# Replacements in a minibinder against a Noviherbaspirillum transcriptional regulator

The target was a transcriptional regulator from Noviherbaspirillum, possibly a single domain of it.

Target sequence: MSPNALTDDLRRLIFAIPSIPHLEALLLMRREPQDWEAPRLAQRLYLPTERAAHILADLLAAQLCSPVEDAAGAYRYAPAPETEALVESLQRYYSSHLIEVTNMIHTNSRPHSRIREFADAFKWRKRKP

Starting minibinder: SRRRREAIEAFYEELRRALEEAERRGDPKAPDLRALLNFYIENGDDDYAPIGRRQMERILRQQ

In silico complex, binder last:
């Protein structure tokens, strides 16, 4: 179907997402607007709090959320308008192409580590332990 | 921990059973369930299991 086509801009956004938990956090924060802190986000996604804090820092660095002025450690979903349109397209595409999006994010997040593991198996003459 | 390992094993067992049932019935969702199982076998860790269960439930609810 053409209504949910994978545009070049959407593909670039998906490839910029570091992990499936990042995607799920982004869409949760968009769907439920509030001042999110790491412990609440961790509880909702069943992650360790330190992982949720790392995700929030990554979303801030990507300008997808903003710190709340009077609440240290709290963030809210706040992309620029053109980015919001793209995140909306991501939500629609993911809901109908779950496996494809999952694979795309995984491919980007680990390509060099798999290459490194493969190269290590052949690179030195001694066996791996 | 033991609880995380048990939750991961339960997820994989449920997904395998759902896949087997869907394949037996010729359910059009079977290819998506197989792709999801293969993804988590190759790539999953403790942090992915709850998300993977939610993804499985979404596939099963389609149509």

All structures here were predicted, and every binding outcome was calculated from them rather than measured.

## The face around target Leu98 and His106

The first mutant, L36A+R58M, scored far below the starting design. Binder Leu36, in helix 2, had rested against target Ile99, and binder Arg58, in helix 3, against target Leu98. The mutant could not be docked reliably. Alanine may have left a gap beside Ile99, but the two effects were not separable.

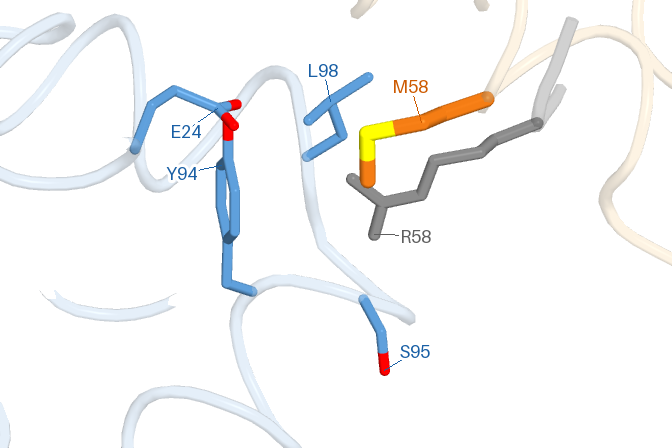
R58M near target Glu24, Tyr94, Ser95 and Leu98, with the old side chain gray, the new one orange and target residues blue. Dashes in these pictures mark polar contacts in a single prediction; only those that persist from model to model count as bonds in the text.

N43G+P50Y+Q55L was also strongly disfavored by the calculation, and its placement was uncertain. Binder Asn43 had hydrogen-bonded to target His106, and binder Pro50 had lain against target Tyr46. Gln55, in binder helix 3, had hydrogen-bonded to target Tyr94 and Thr102. Neither glycine nor leucine offers a side-chain hydrogen bond, a plausible cost.

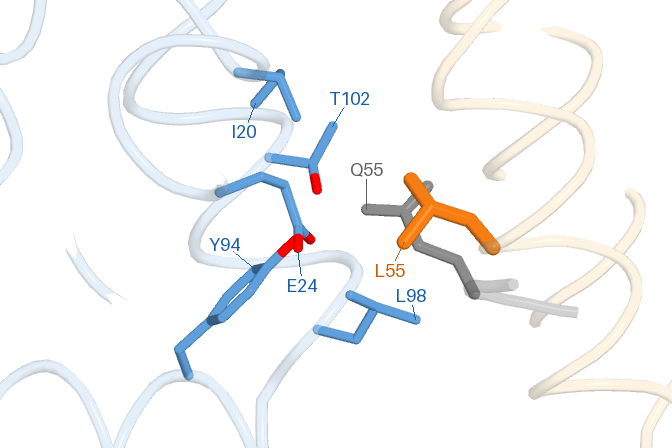
Q55L among target Ile20, Glu24, Tyr94, Leu98 and Thr102.

N43F+R58M scored above the starting design and became the incumbent. Binder Phe43 gave up the hydrogen bond but still lay against target His106, while binder Met58 reached target Tyr94 and Ser95 as well as Leu98. Binder Arg4 and Asp32 picked up target Tyr46 and Ile99, respectively, and binder Gln62 bonded to the target's Ser95 backbone. Methionine was evidently tolerable, which cast suspicion on L36A in the first mutant.

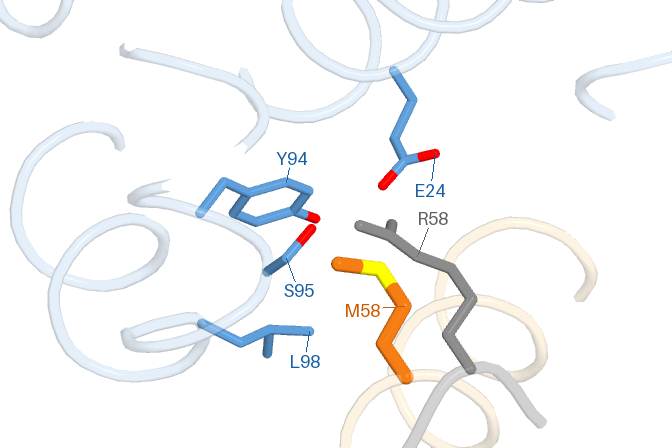
R58M beside target Glu24, Tyr94, Ser95 and Leu98.

F43V+Q55S was predicted to bind much more weakly than the incumbent. Binder Val43 still touched target His106, and binder Ser55 still touched target Leu98, but the hydrogen bonds to target Tyr94 and Thr102 were gone. Serine was probably too short to make them. The Gln62 backbone bond also disappeared.

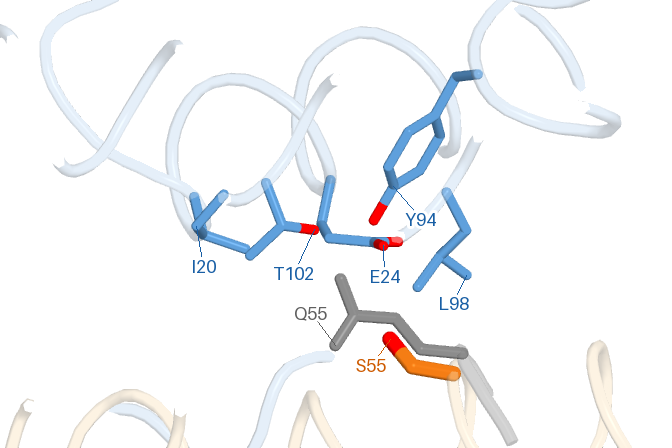
Q55S with target Ile20, Glu24, Tyr94, Leu98 and Thr102.

## The binder loop and the neighboring helices

The calculation disfavored E42P+Y48F. In the binder loop, Tyr48 had leaned on target Pro21, whereas Phe48 found no lasting partner. Binder Arg4 and Asp47 also lost contacts with the target's Tyr46–Pro48 loop. Binder position 42 had no stable contact in either form, but proline could have distorted helix 2.

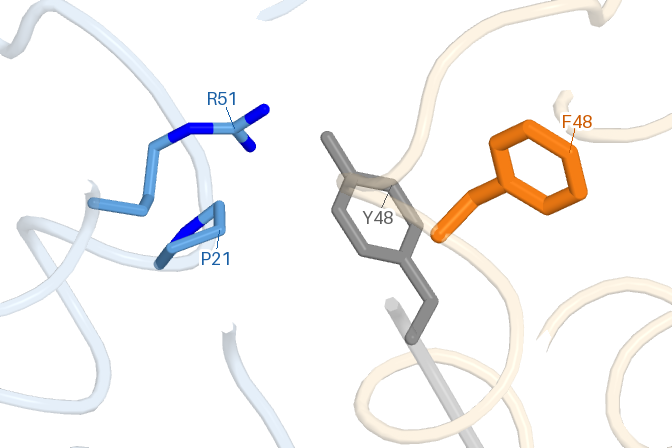
Y48F near target Pro21 and Arg51.

D32V+D46L scored below the incumbent. Binder Asp32, in helix 2, had sat against target Ile99, which valine only grazed despite being nonpolar. In the binder loop, Leu46 lost the aspartate's faint contact with target Tyr46. Binder Arg4 and Asp47 slipped from target Pro48 and Leu47, suggesting a less settled fit along that loop.

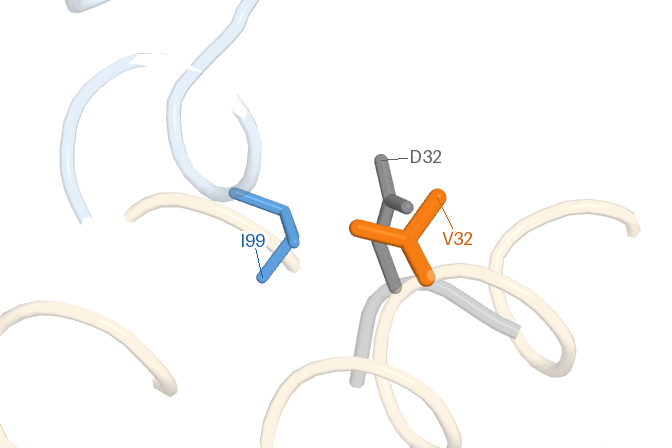
D32V next to target Ile99.

A35I+E42D+M58L fell far below the incumbent and gave no dependable complex. Binder Ala35, in helix 2, had fitted against target Ile99, where isoleucine may have been too bulky. Branched leucine might also have fitted less well than Met58 along target Tyr94, Ser95 and Leu98. Binder Glu42 had no regular partner.

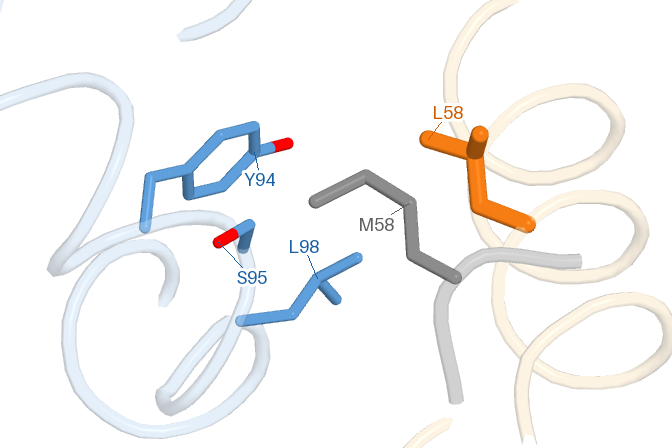
M58L facing target Tyr94, Ser95 and Leu98.

Much weaker binding was predicted for I41D+I51E, whose position on the target was unresolved. Binder Ile51, in helix 3, had nestled against target Pro21 and Glu24, so glutamate would have brought like charges together. Binder Ile41 made no consistent target contact, although aspartate there might have destabilized helix 2.

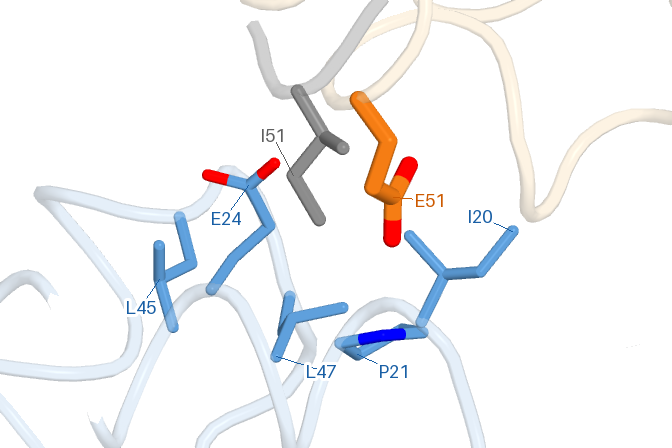
I51E amid target Ile20, Pro21, Glu24, Leu45 and Leu47.

R4A+F39Y was disfavored relative to the incumbent. Shortening Arg4, in binder helix 1, removed its contacts with target Tyr46 and Pro48. In binder helix 2, Tyr39 kept the phenylalanine's contacts with target Thr102 and His106 but lost Ile20. Either loss could have contributed.

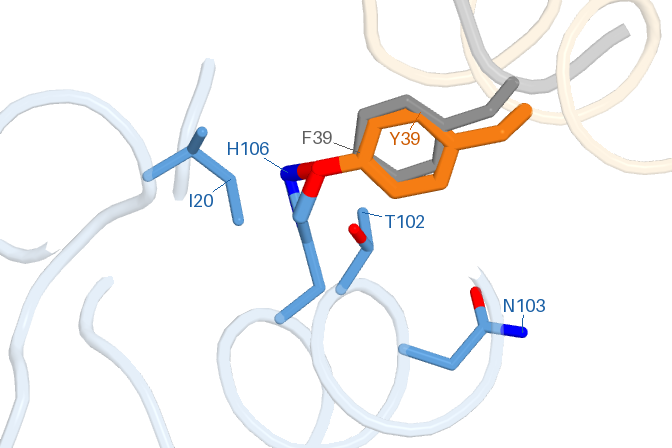
F39Y with target Ile20, Thr102, Asn103 and His106.

## Around target Glu24 and Arg44–Tyr46

The single replacement R54F was predicted to bind more tightly, and this mutant became the incumbent. Arg54, in binder helix 3, had formed a salt bridge with target Glu24 but also stood near the like-charged target Arg31. Phenylalanine instead settled against target Arg44, Leu45 and Tyr46, and binder Ile51 gained Leu45 too. Nonpolar packing and relief of repulsion apparently outweighed the lost salt bridge and the contacts shed by binder Arg4 and Asp47.

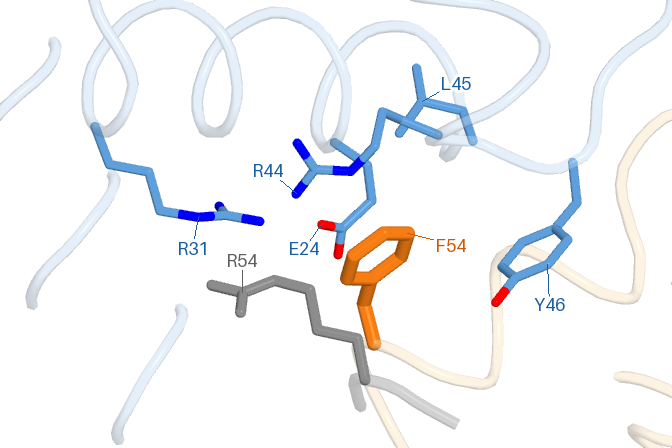
R54F among target Glu24, Arg31, Arg44, Leu45 and Tyr46.

Y48F+I51E+M58A scored far below the new incumbent, with no trustworthy binding arrangement. Glutamate again displaced binder Ile51, which now touched target Leu45 as well as Pro21 and Glu24. Alanine could hardly have covered the target Tyr94, Ser95 and Leu98 surface as Met58 had. Y48F had already appeared in a disfavored mutant, leaving several possible causes.

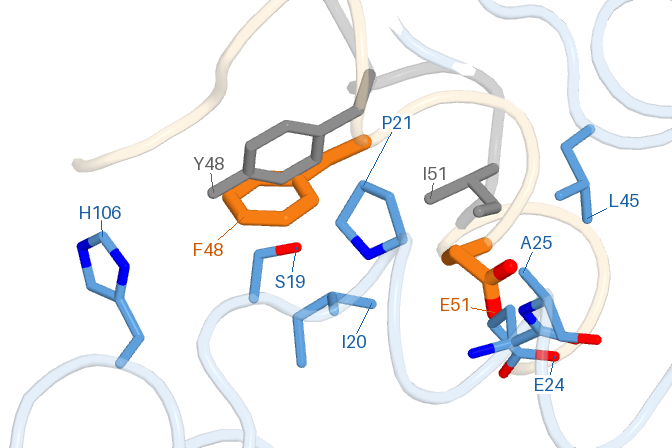
I51E and Y48F, with the mutant superimposed on the earlier design's pose, near target Ile20, Pro21, Glu24 and Leu45.

The calculation strongly disfavored A35D+F39L+R53L. Binder Asp35 still met target Ile99, but now set a charge against a nonpolar side chain. Binder Leu39 kept target Thr102 yet lost His106, perhaps for lack of a ring. In binder helix 3, Leu53 abandoned the arginine's contact with target Tyr46.

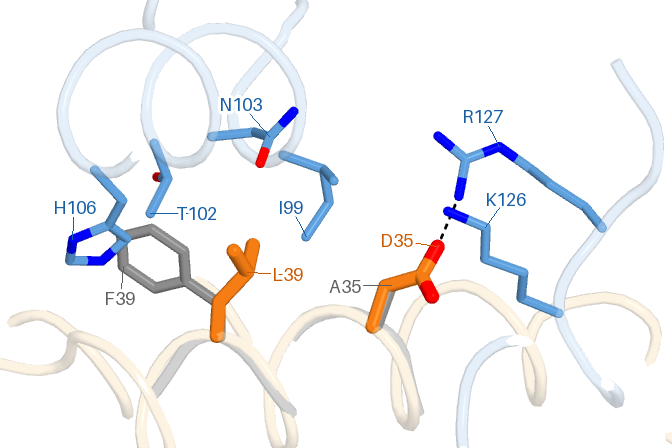
F39L and A35D, with the old binder superimposed on the new pose, near target Ile99, Thr102, Asn103 and His106.

F43Y+M58R scored above the incumbent and took its place. Binder Tyr43 lay against target His106 just as phenylalanine had. The restored binder Arg58 stayed on target Tyr94 and Leu98 and added a salt bridge with Glu24, although it came near target Arg31. It may have supplied the charge partner that Glu24 lost with R54F.

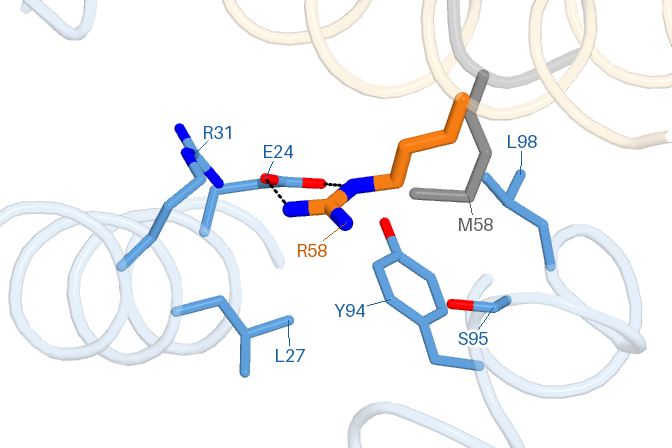
M58R with target Glu24, Leu27, Arg31, Tyr94, Ser95 and Leu98.

Y43N+G52A+F54R was predicted to bind far more weakly. Binder Asn43 recovered its hydrogen bond to target His106. Binder Arg54 bonded to the backbone of target Arg44, but sat near that residue's positive charge and surrendered the ring's packing against Glu24, Leu45 and Tyr46. Binder Ile51 and Ile59 lost target Leu45 and Leu98, respectively, while binder position 52 remained without a steady partner. The result agreed with the earlier preference for Phe54.

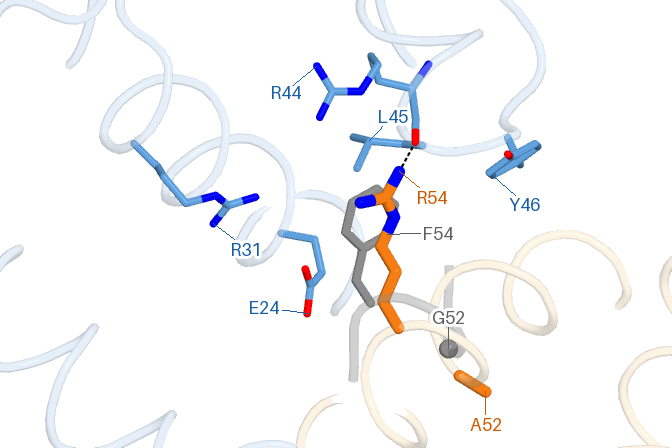
F54R and G52A near target Glu24, Arg31, Arg44, Leu45 and Tyr46.

## Target Arg51 and the Tyr94–His106 helix

A7E+Y48V+Q62N was favored by the calculation and became the incumbent. Where binder Tyr48 had touched only target Pro21, Val48 also reached Leu47 and Arg51. Binder Asp45 gained a salt bridge with target Arg51, and binder Ile51 gained target Leu47, suggesting that the loop sat closer. Glu7, in binder helix 1, merely brushed target Tyr46, as alanine had, and binder Asn62 preserved the bond to the target's Ser95 backbone.

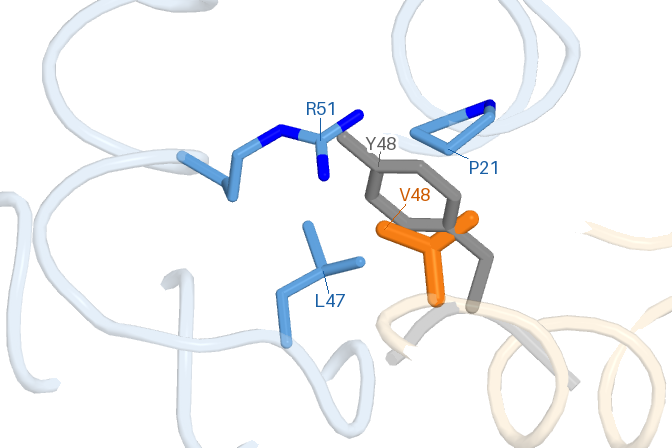
Y48V beside target Pro21, Leu47 and Arg51.

R58P+I59V+N62D scored far below the incumbent, and no convincing complex emerged. Proline could not form binder Arg58's salt bridge with target Glu24 and probably disrupted helix 3. The other replacements shortened binder Ile59, which had touched target Leu98, and put a charge at binder Asn62, the partner of the target's Ser95 backbone.

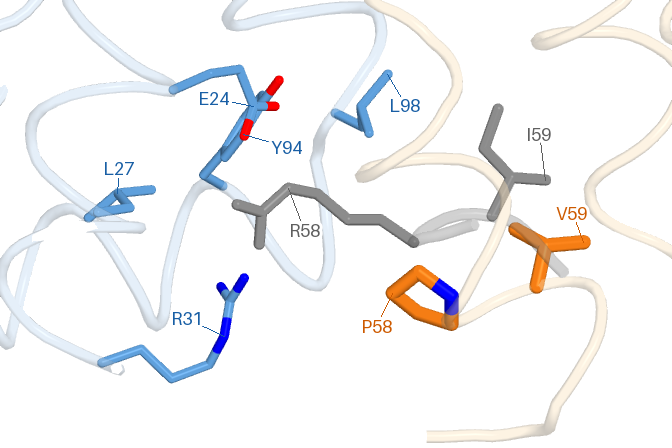
R58P and I59V, with the mutant overlaid on the earlier design's pose, near target Glu24, Leu27, Arg31, Tyr94 and Leu98.

F39R+Q55Y was heavily disfavored and likewise could not be placed with confidence. Arginine put a charge where the ring of binder Phe39 had met target Thr102 and His106. Tyrosine was probably too large and rigid to reproduce binder Gln55's hydrogen bonds to target Tyr94 and Thr102.

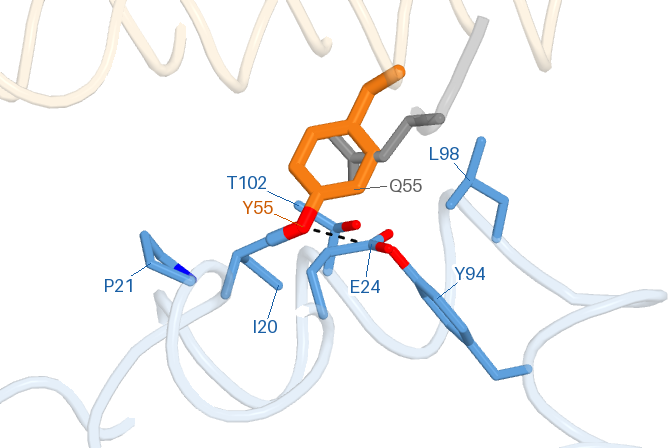
Q55Y among target Ile20, Pro21, Glu24, Tyr94, Leu98 and Thr102.

The lone reversion E7A was predicted to bind more weakly than the incumbent. Binder Glu7 had only skimmed target Tyr46, so its own contacts did not explain the drop. However, binder Asp45 and Asp47 lost their salt bridges with target Arg51, and binder Val48 lost target Leu47. Glutamate may have helped position the loop indirectly, and probably contributed to the gain from A7E+Y48V+Q62N.

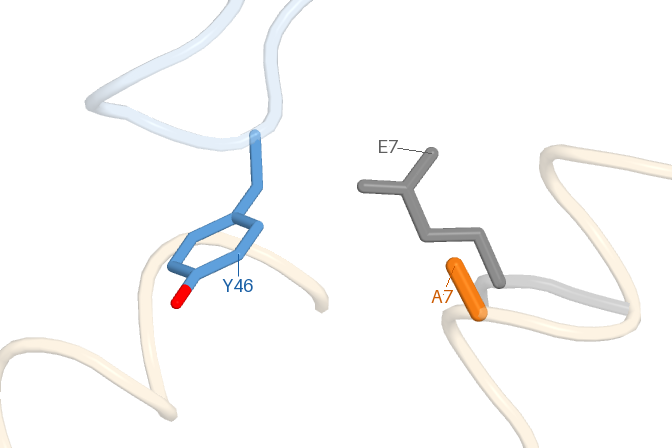
E7A near target Tyr46.

Y43F scored about level with the incumbent, which was retained. Either ring at binder position 43 rested on target His106, so the hydroxyl appeared dispensable. This suggested that Arg58 had driven the gain from F43Y+M58R.

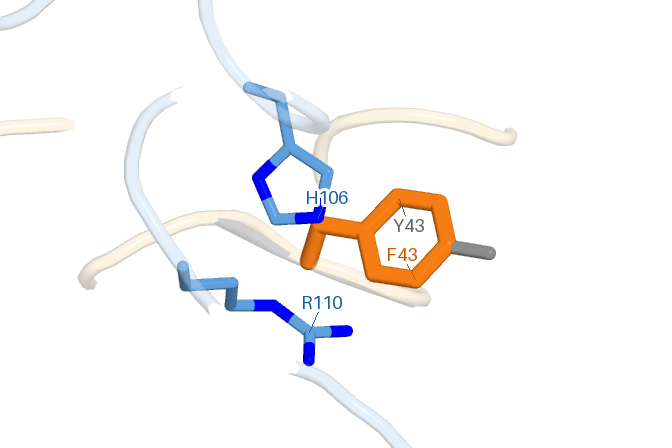
Y43F with target His106 and Arg110.

## The complete interface

The best design carried A7E+N43Y+Y48V+R54F+Q62N relative to the start. It scored far above the starting design, and its interface was predicted with confidence.

Final sequence: SRRRREEIEAFYEELRRALEEAERRGDPKAPDLRALLNFYIEYGDDDVAPIGRFQMERILRNQ

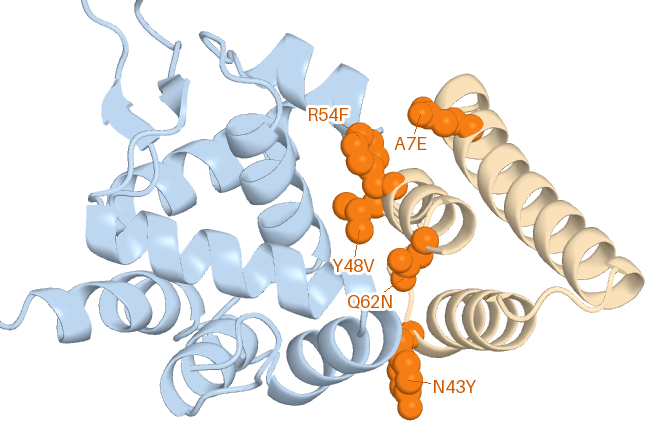
The whole final complex, with the target pale blue, the binder pale orange and side chains that differ from the start shown as orange spheres.

Along the target's Tyr94–His106 helix, the predictions favored binder Phe39 against Thr102 and His106, with either phenylalanine or tyrosine at binder position 43. Small Ala35 and nonpolar Leu36 of the binder met target Ile99, and binder Ile59 met target Leu98. Binder Gln55 supplied hydrogen bonds to target Tyr94 and Thr102, and every mutant that replaced it scored far lower. A side-chain amide at binder position 62 reached the target's Ser95 backbone.

Around target Pro21, Glu24 and Arg44–Leu47, the calculation favored nonpolar packing by binder Ile51 and Phe54, with binder Arg58 providing the positive charge for Glu24. Toward target Arg51, it favored compact Val48 near acidic Asp45 and Asp47 in the binder loop, apparently helped from a distance by binder Glu7. Binder Arg4, Pro50 and Arg53 lined target Tyr46.

The predictions argued against arginine at binder position 54, near the target's arginines, and against acids at positions 35 and 51. They also disfavored losing the ring at 39 and placing proline at 42 or 58 within the binder helices. Apart from position 54, these cautions came from combined replacements and were therefore less certain.